# Designing a minibinder for the nucleoid-associated protein AMS14_10825

A lone phenylalanine, the only aromatic residue in the target chain, lies in a binding site rich in leucine and methionine. The target is the nucleoid-associated protein AMS14_10825 from unclassified Planctomycetota, or possibly one domain of it, and the binder is a three-helix protein of 72 residues. All structures and outcomes here come from comparing computed models, and none is measured.

Target sequence: MAGIGDLVGMMRNLGGLQAKVQAAQDELARQTAEGSAGGGMVIAKVNGRLDLVDLVIEPEMAGDDVELLQDMVKAAVCQAMDKARDLQRQEFSKLLGGMPLPPGLEGLLGQ

Starting binder: SERLERIMEAVRELMEEPDPDPAVLVGALIFLIFVNGQNGGPPEAEAFIEEVQAEAAVRLREAIEEEERRSN

The binder's helix 2 lies across that phenylalanine, F92, and its neighbours. Helix 1 meets the target's C-terminal loop around L105 and L108, while helix 3 meets its N-terminal helical region, from I4 to L14. Each mutant is built on the running best and compared with it. Swaps always refer to binder residues.

## 1. V24->I

V24, early in helix 2, rests against target P102. As a result of V24->I, predicted affinity is neither gained nor lost, and the starting design remains the running best. Isoleucine reaches target P103 as well as P102, but a little more contact with this proline-rich loop seems to be worth little.

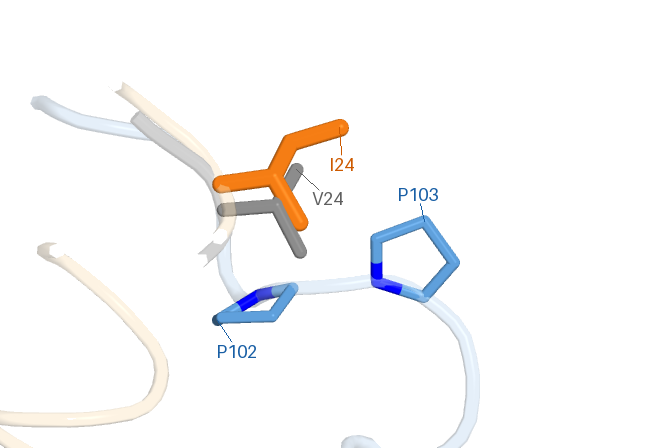
V24->I beside target P102 and P103, with the old side chain gray, the new one orange and target residues blue. Here and below, any dashes link polar atoms that lie close in one sampled model; only those that persist from model to model count as bonds in the text.

## 2. R3->M/A28->L/I30->L

In helix 1, R3 hydrogen-bonds to the backbone of target L108 and L109. In helix 2, A28 touches target P102, and I30 lies against M10, L17 and M99. Bearing these substitutions, the binder is predicted to bind with about the same strength, so none is kept.

M3 trades the hydrogen bonds for nonpolar contact with target L108, L28 adds L105, and L30 settles against L17 and L95. Binder I7, V24 and V26 each lose a contact, so gains and losses may cancel.

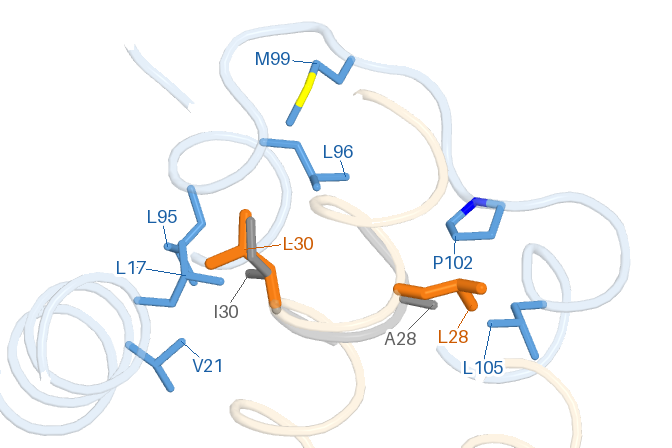
I30->L and A28->L among target L17, L95, P102 and L105.

## 3. A23->Q/I30->L

A23, near the start of helix 2, touches target L7, and I30 again begins against M10, L17 and M99. The binder is altered by A23->Q/I30->L. Its modelled grip is thereby tightened, and this becomes the running best.

Q23 keeps target L7 and extends to M99 and P100, while L30 meets M10 and F92. The longer glutamine may help bridge the two ends of the target chain, and leucine generally suits a helix better than isoleucine. Neither swap is tested alone, so the credit is shared.

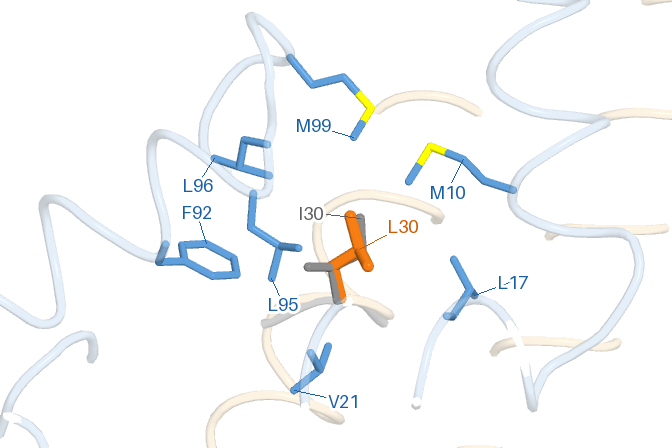
I30->L surrounded by target M10, L17, F92 and M99.

## 4. A10->L/L30->Y/L60->E/A63->E

A10 in helix 1 only grazes target G104 and L105, and L30 sits against M10 and F92. In helix 3, L60 covers target L7 and M11, and A63 brushes I4. As a result of these swaps, predicted affinity is lost, and the mutant is dropped.

The modelled complex is too uncertain for its contacts to be read. Glutamates facing a nonpolar surface, or a bulky tyrosine in a crowded one, are plausible causes that cannot be separated here.

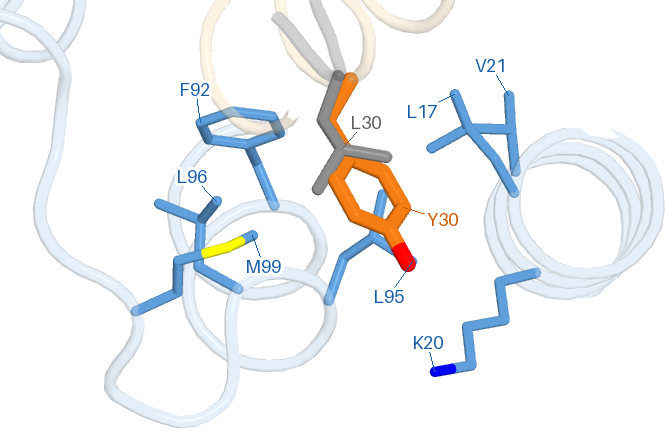
L30->Y with target L17, V21, F92 and L95.

## 5. F31->L

F31, midway along helix 2, sits among target F92, L105, L108 and L109. Bearing the F31->L substitution, the binder is predicted to bind more strongly, and it becomes the running best.

L31 retains target F92, L105 and L109, and exchanges L108 for L101. Binder R3 picks up contact with L108. Since this is a single swap, the gain belongs to it. The likely lesson is that a smaller, nonpolar side chain fits this leucine-lined pocket better than a flat ring does.

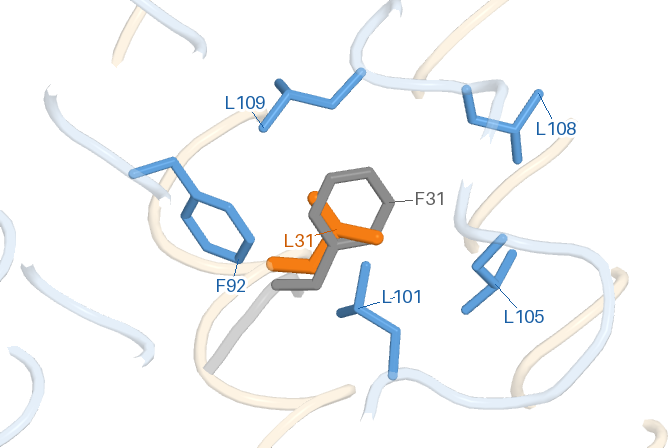
F31->L among target F92, L101, L105, L108 and L109.

## 6. Q38->A/R61->W

Q38, at the end of helix 2, hydrogen-bonds to target Q88 and makes a backbone hydrogen bond with R49. R61 in helix 3 leans on target M11. The binder is altered by Q38->A/R61->W. Its predicted grip is thereby loosened, and both swaps are discarded.

A38 touches only target Q22, W61 finds no lasting partner, and binder G37 loses its own backbone bond with R49. Releasing this end of helix 2 may be the cost, although either swap could be responsible.

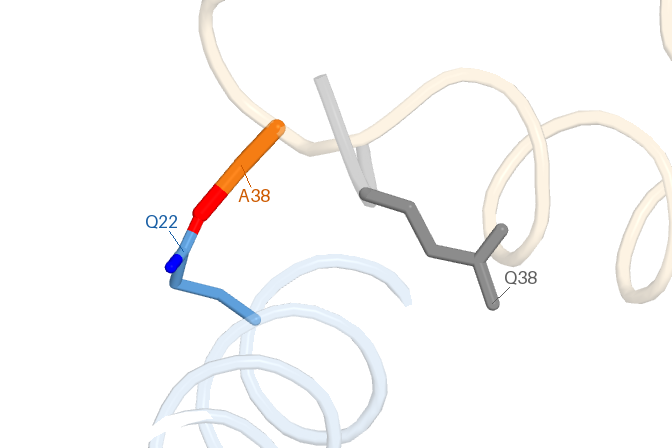
Q38->A near target Q22, with the old binder laid onto the new pose.

## 7. F34->V

F34 in helix 2 spans target V21, Q25, L28, F92, L95 and L109, and makes a backbone hydrogen bond with Q25. As a result of F34->V, a great deal of predicted affinity is lost, so phenylalanine stays.

Valine reaches only target V21 and F92. Binder L31 also slips off F92, and G37 loses its bond with R49. The ring apparently fills a broad pocket and steadies its neighbours. Compare position 31, one helical turn away, where giving up phenylalanine helps.

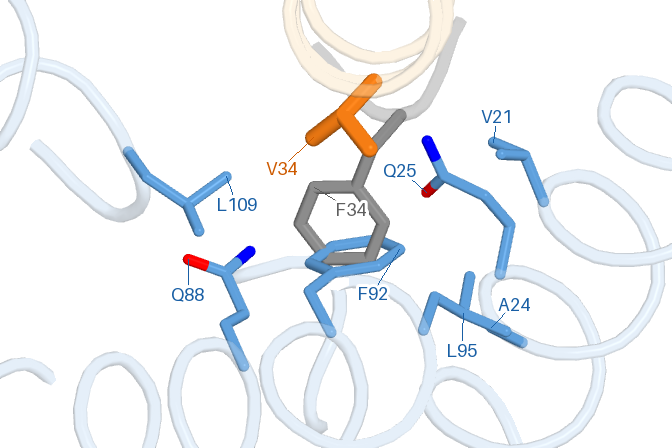
F34->V with target V21, Q25, F92, L95 and L109.

## 8. I33->V/R61->K/E68->A

I33 in helix 2 contacts target Q18 and V21. In helix 3, R61 touches target M11 and E68 touches I4. Bearing these substitutions, the binder is expected to bind less strongly, and the running best stands.

V33 keeps the same partners, but K61 and A68 make no stable contact, and the bond from binder G37 to target R49 disappears again. Thinner coverage by helix 3 could contribute, though binder V26 and L29 gain contacts in the same region.

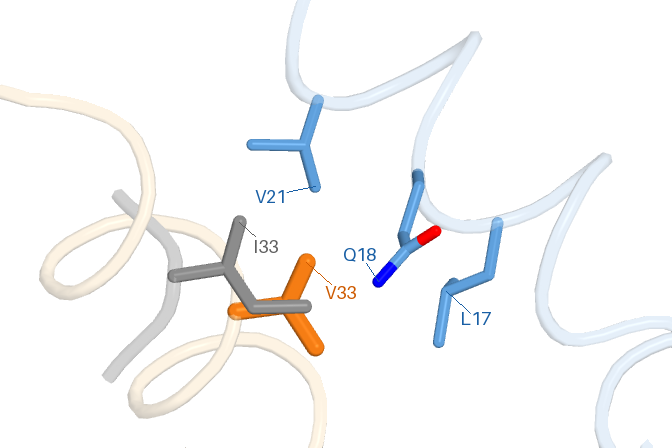
I33->V beside target L17, Q18 and V21.

## 9. R3->E/L31->Q/P42->D

R3 lies against target L108, and L31 occupies the pocket formed by F92, L101, L105 and L109. P42, in a binder loop, has no regular partner. The binder is altered by all three swaps. Its computed grip is thereby loosened, and the mutant is set aside.

E3 hardly reaches target L108, D42 remains free, and Q31 retains only L105. A polar amide in a nonpolar pocket is the likeliest problem, though it is not isolated.

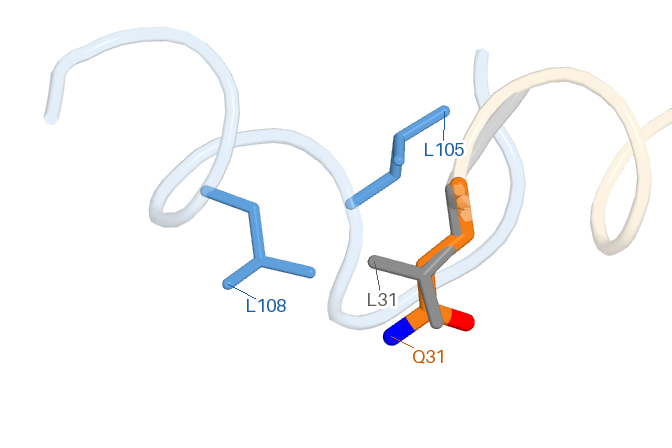
L31->Q near target L105 and L108, with the old binder laid onto the new pose.

## 10. L31->Q/R61->E

L31 starts in the same pocket beside target F92, and R61 against target M11. As a result of L31->Q/R61->E, predicted affinity falls steeply, and neither swap is kept.

No reliable binding arrangement emerges. Both mutants carrying Q31 fare badly, which supports a need for nonpolar character there. However, every mutant replacing R61 also fares badly, so the blame remains divided.

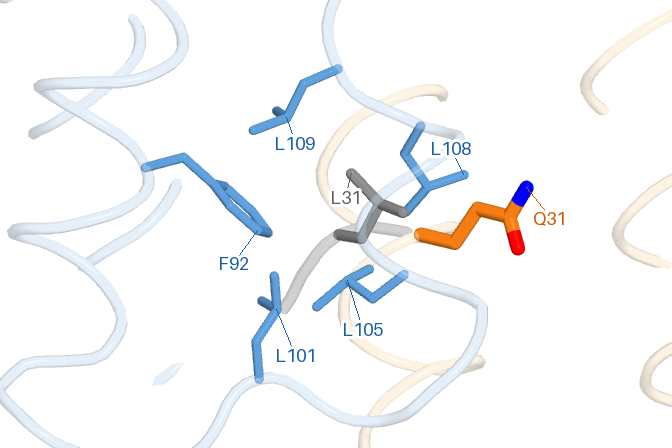
L31->Q with target F92, L101, L105 and L109.

## 11. R6->I/Q23->K/Q38->I

R6 in helix 1 touches target L108, Q23 contacts M10 and P100, and Q38 bonds with R49 and Q88. Bearing these substitutions, the binder has essentially unchanged predicted strength, and the running best stands.

I6 leaves the interface, K23 adds target A2, and I38 rests on Q88 without the hydrogen bonds. This suggests that the bonds from Q38 are replaceable, provided a sizeable side chain remains.

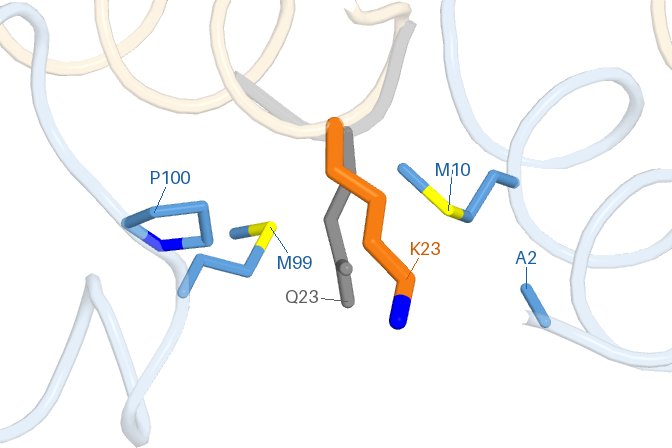
Q23->K among target A2, M10, M99 and P100.

## 12. R3->Q/I33->Q/G37->Q/Q38->L

R3 touches target L108, and I33 contacts Q18 and V21. G37 offers only its backbone bond with target R49, while Q38 bonds with R49 and Q88. The binder is altered by these four swaps. Its modelled grip is thereby tightened, and all four enter the running best.

Q3 hydrogen-bonds to the backbone of target L108, and Q33 lies against L17 and V21. Q37 keeps the R49 bond and adds contact with V21 and Q25, while L38 covers Q25 and Q88. Fuller packing at the end of helix 2 may explain the gain, but no swap can claim it alone.

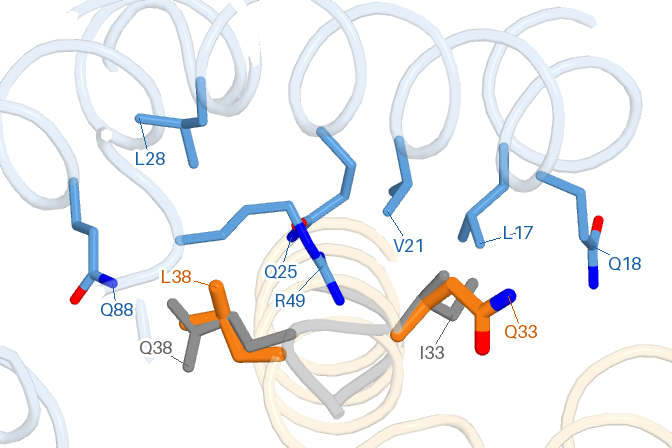
I33->Q and Q38->L with target L17, V21, Q25, R49 and Q88.

## 13. V24->A/G27->A/E55->K

V24 contacts target P100 and P102. G27, also in helix 2, skims target F92, L96 and the loop from M99 to L101. E55 in helix 3 makes no steady contact. As a result of these swaps, predicted affinity is gained, giving a new running best.

A24 keeps target P102, A27 meets L101, and K55 stays free. Binder Q23 and V26 gain contact with target M99 and M10, respectively. Alanine at 27 may fill a small gap and stabilize the helix, though the other swaps could contribute.

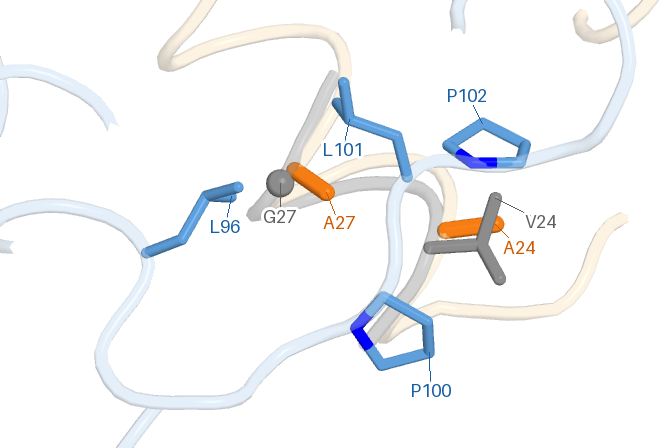
G27->A and V24->A beside target L96, P100, L101 and P102.

## 14. E46->D

E46 in helix 3 has no lasting target partner. Bearing the E46->D substitution, the binder is predicted to bind about as strongly as before, and the swap is not retained. D46 is likewise free. Binder F34 loses its packing against target Q25 at no evident cost, and the result fits a conservative change outside the interface.

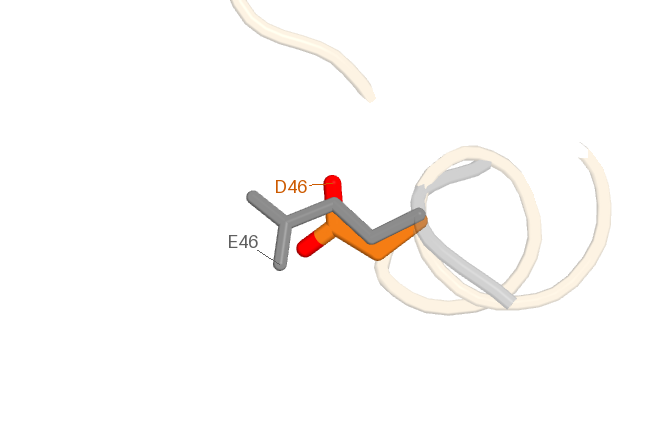
E46->D, with no target residue near enough to be drawn.

## 15. P42->T/Q53->K

P42 lies in a loop with no steady contact, and Q53 in helix 3 touches target L14. The binder is altered by P42->T/Q53->K. Its predicted grip is kept much as it was, and so is the running best. T42 stays free and K53 still touches L14, probably because either side chain can offer the leucine its carbon stem.

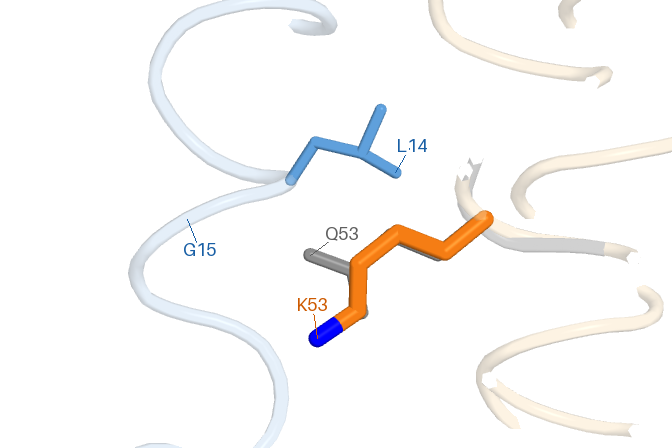
Q53->K beside target L14 and G15.

## 16. P22->V/Q23->H/A24->I/L30->M

All four positions lie in helix 2. P22 grazes target L7, Q23 contacts M10 and M99, A24 touches P102, and L30 sits among L17, F92 and L96. As a result of these swaps, predicted affinity is lost, and the mutant is dropped.

V22 remains marginal and I24 keeps target P102. H23 loses M99, and M30 exchanges F92 for L95. Those two losses could matter, but the contacts single out no cause.

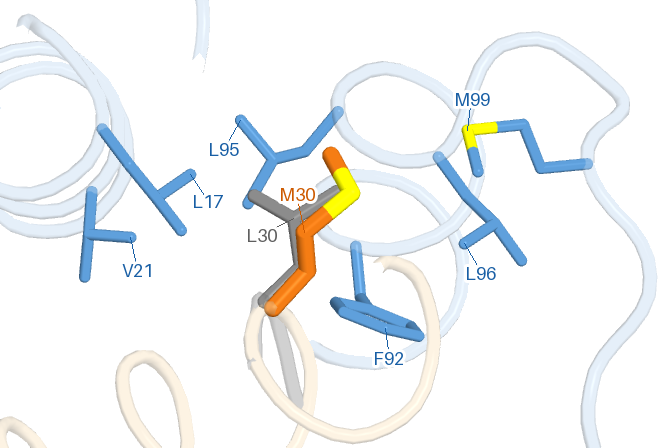
L30->M among target L17, F92, L95 and L96.

## 17. I7->V/E66->R

I7 in helix 1 touches target L108, while E66 in helix 3 has no regular partner. Bearing these substitutions, the binder shows about the same computed binding strength, so neither is kept. V7 still reaches L108 and R66 remains free, suggesting that a slightly shorter nonpolar residue suffices at position 7.

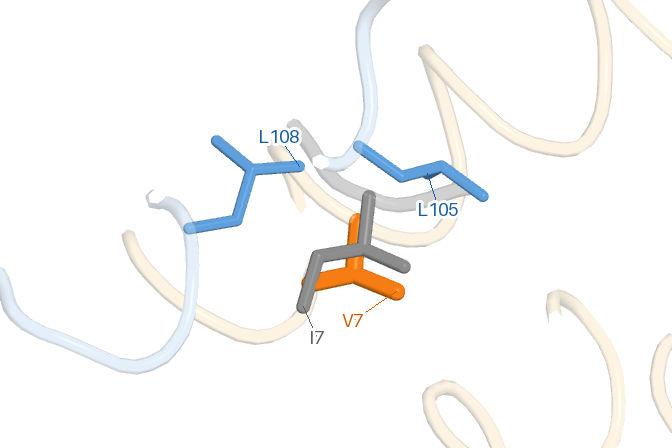
I7->V beside target L105 and L108.

## What the target wants from a binder

The overall best is mutant 13, which carries R3->Q/A23->Q/V24->A/G27->A/I30->L/F31->L/I33->Q/G37->Q/Q38->L/E55->K. It is predicted to bind far better than the starting design, with a confidently modelled interface.

Final binder: SEQLERIMEAVRELMEEPDPDPQALVAALLLLQFVNQLNGGPPEAEAFIEEVQAKAAVRLREAIEEEERRSN

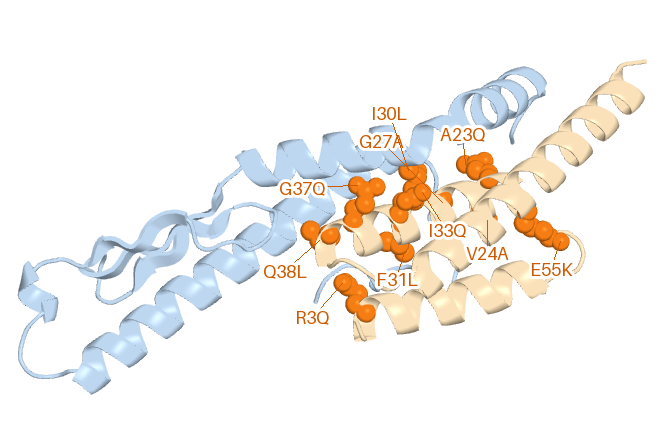
The final complex, with the target pale blue, the binder pale orange and side chains that differ from the start as orange spheres.

The predictions favor a nonpolar core on binder helix 2, gathered around target F92. The clearest evidence comes from single swaps: position 34 needs the reach of phenylalanine rather than valine, and position 31 prefers leucine to phenylalanine. Leucine at 30 completes this core against target L17, F92 and L96.

Evidence for the edges comes mostly from combined swaps. It favors glutamine at 23 and alanines at 24 and 27 along the target loop from M99 to P102. Glutamines at 33 and 37 and leucine at 38 suit the more polar rim around target Q18, Q25, R49 and Q88. On the flanks, binder I7 and V11 cover target L108 and L105, while L60 and I64 cover the patch from I4 to M11.

Above all, the models argue against shrinking F34 to valine. More tentatively, they discourage a polar residue at 31, tyrosine at 30, alanine at 38, glutamates on the nonpolar face of helix 3, and replacing R61.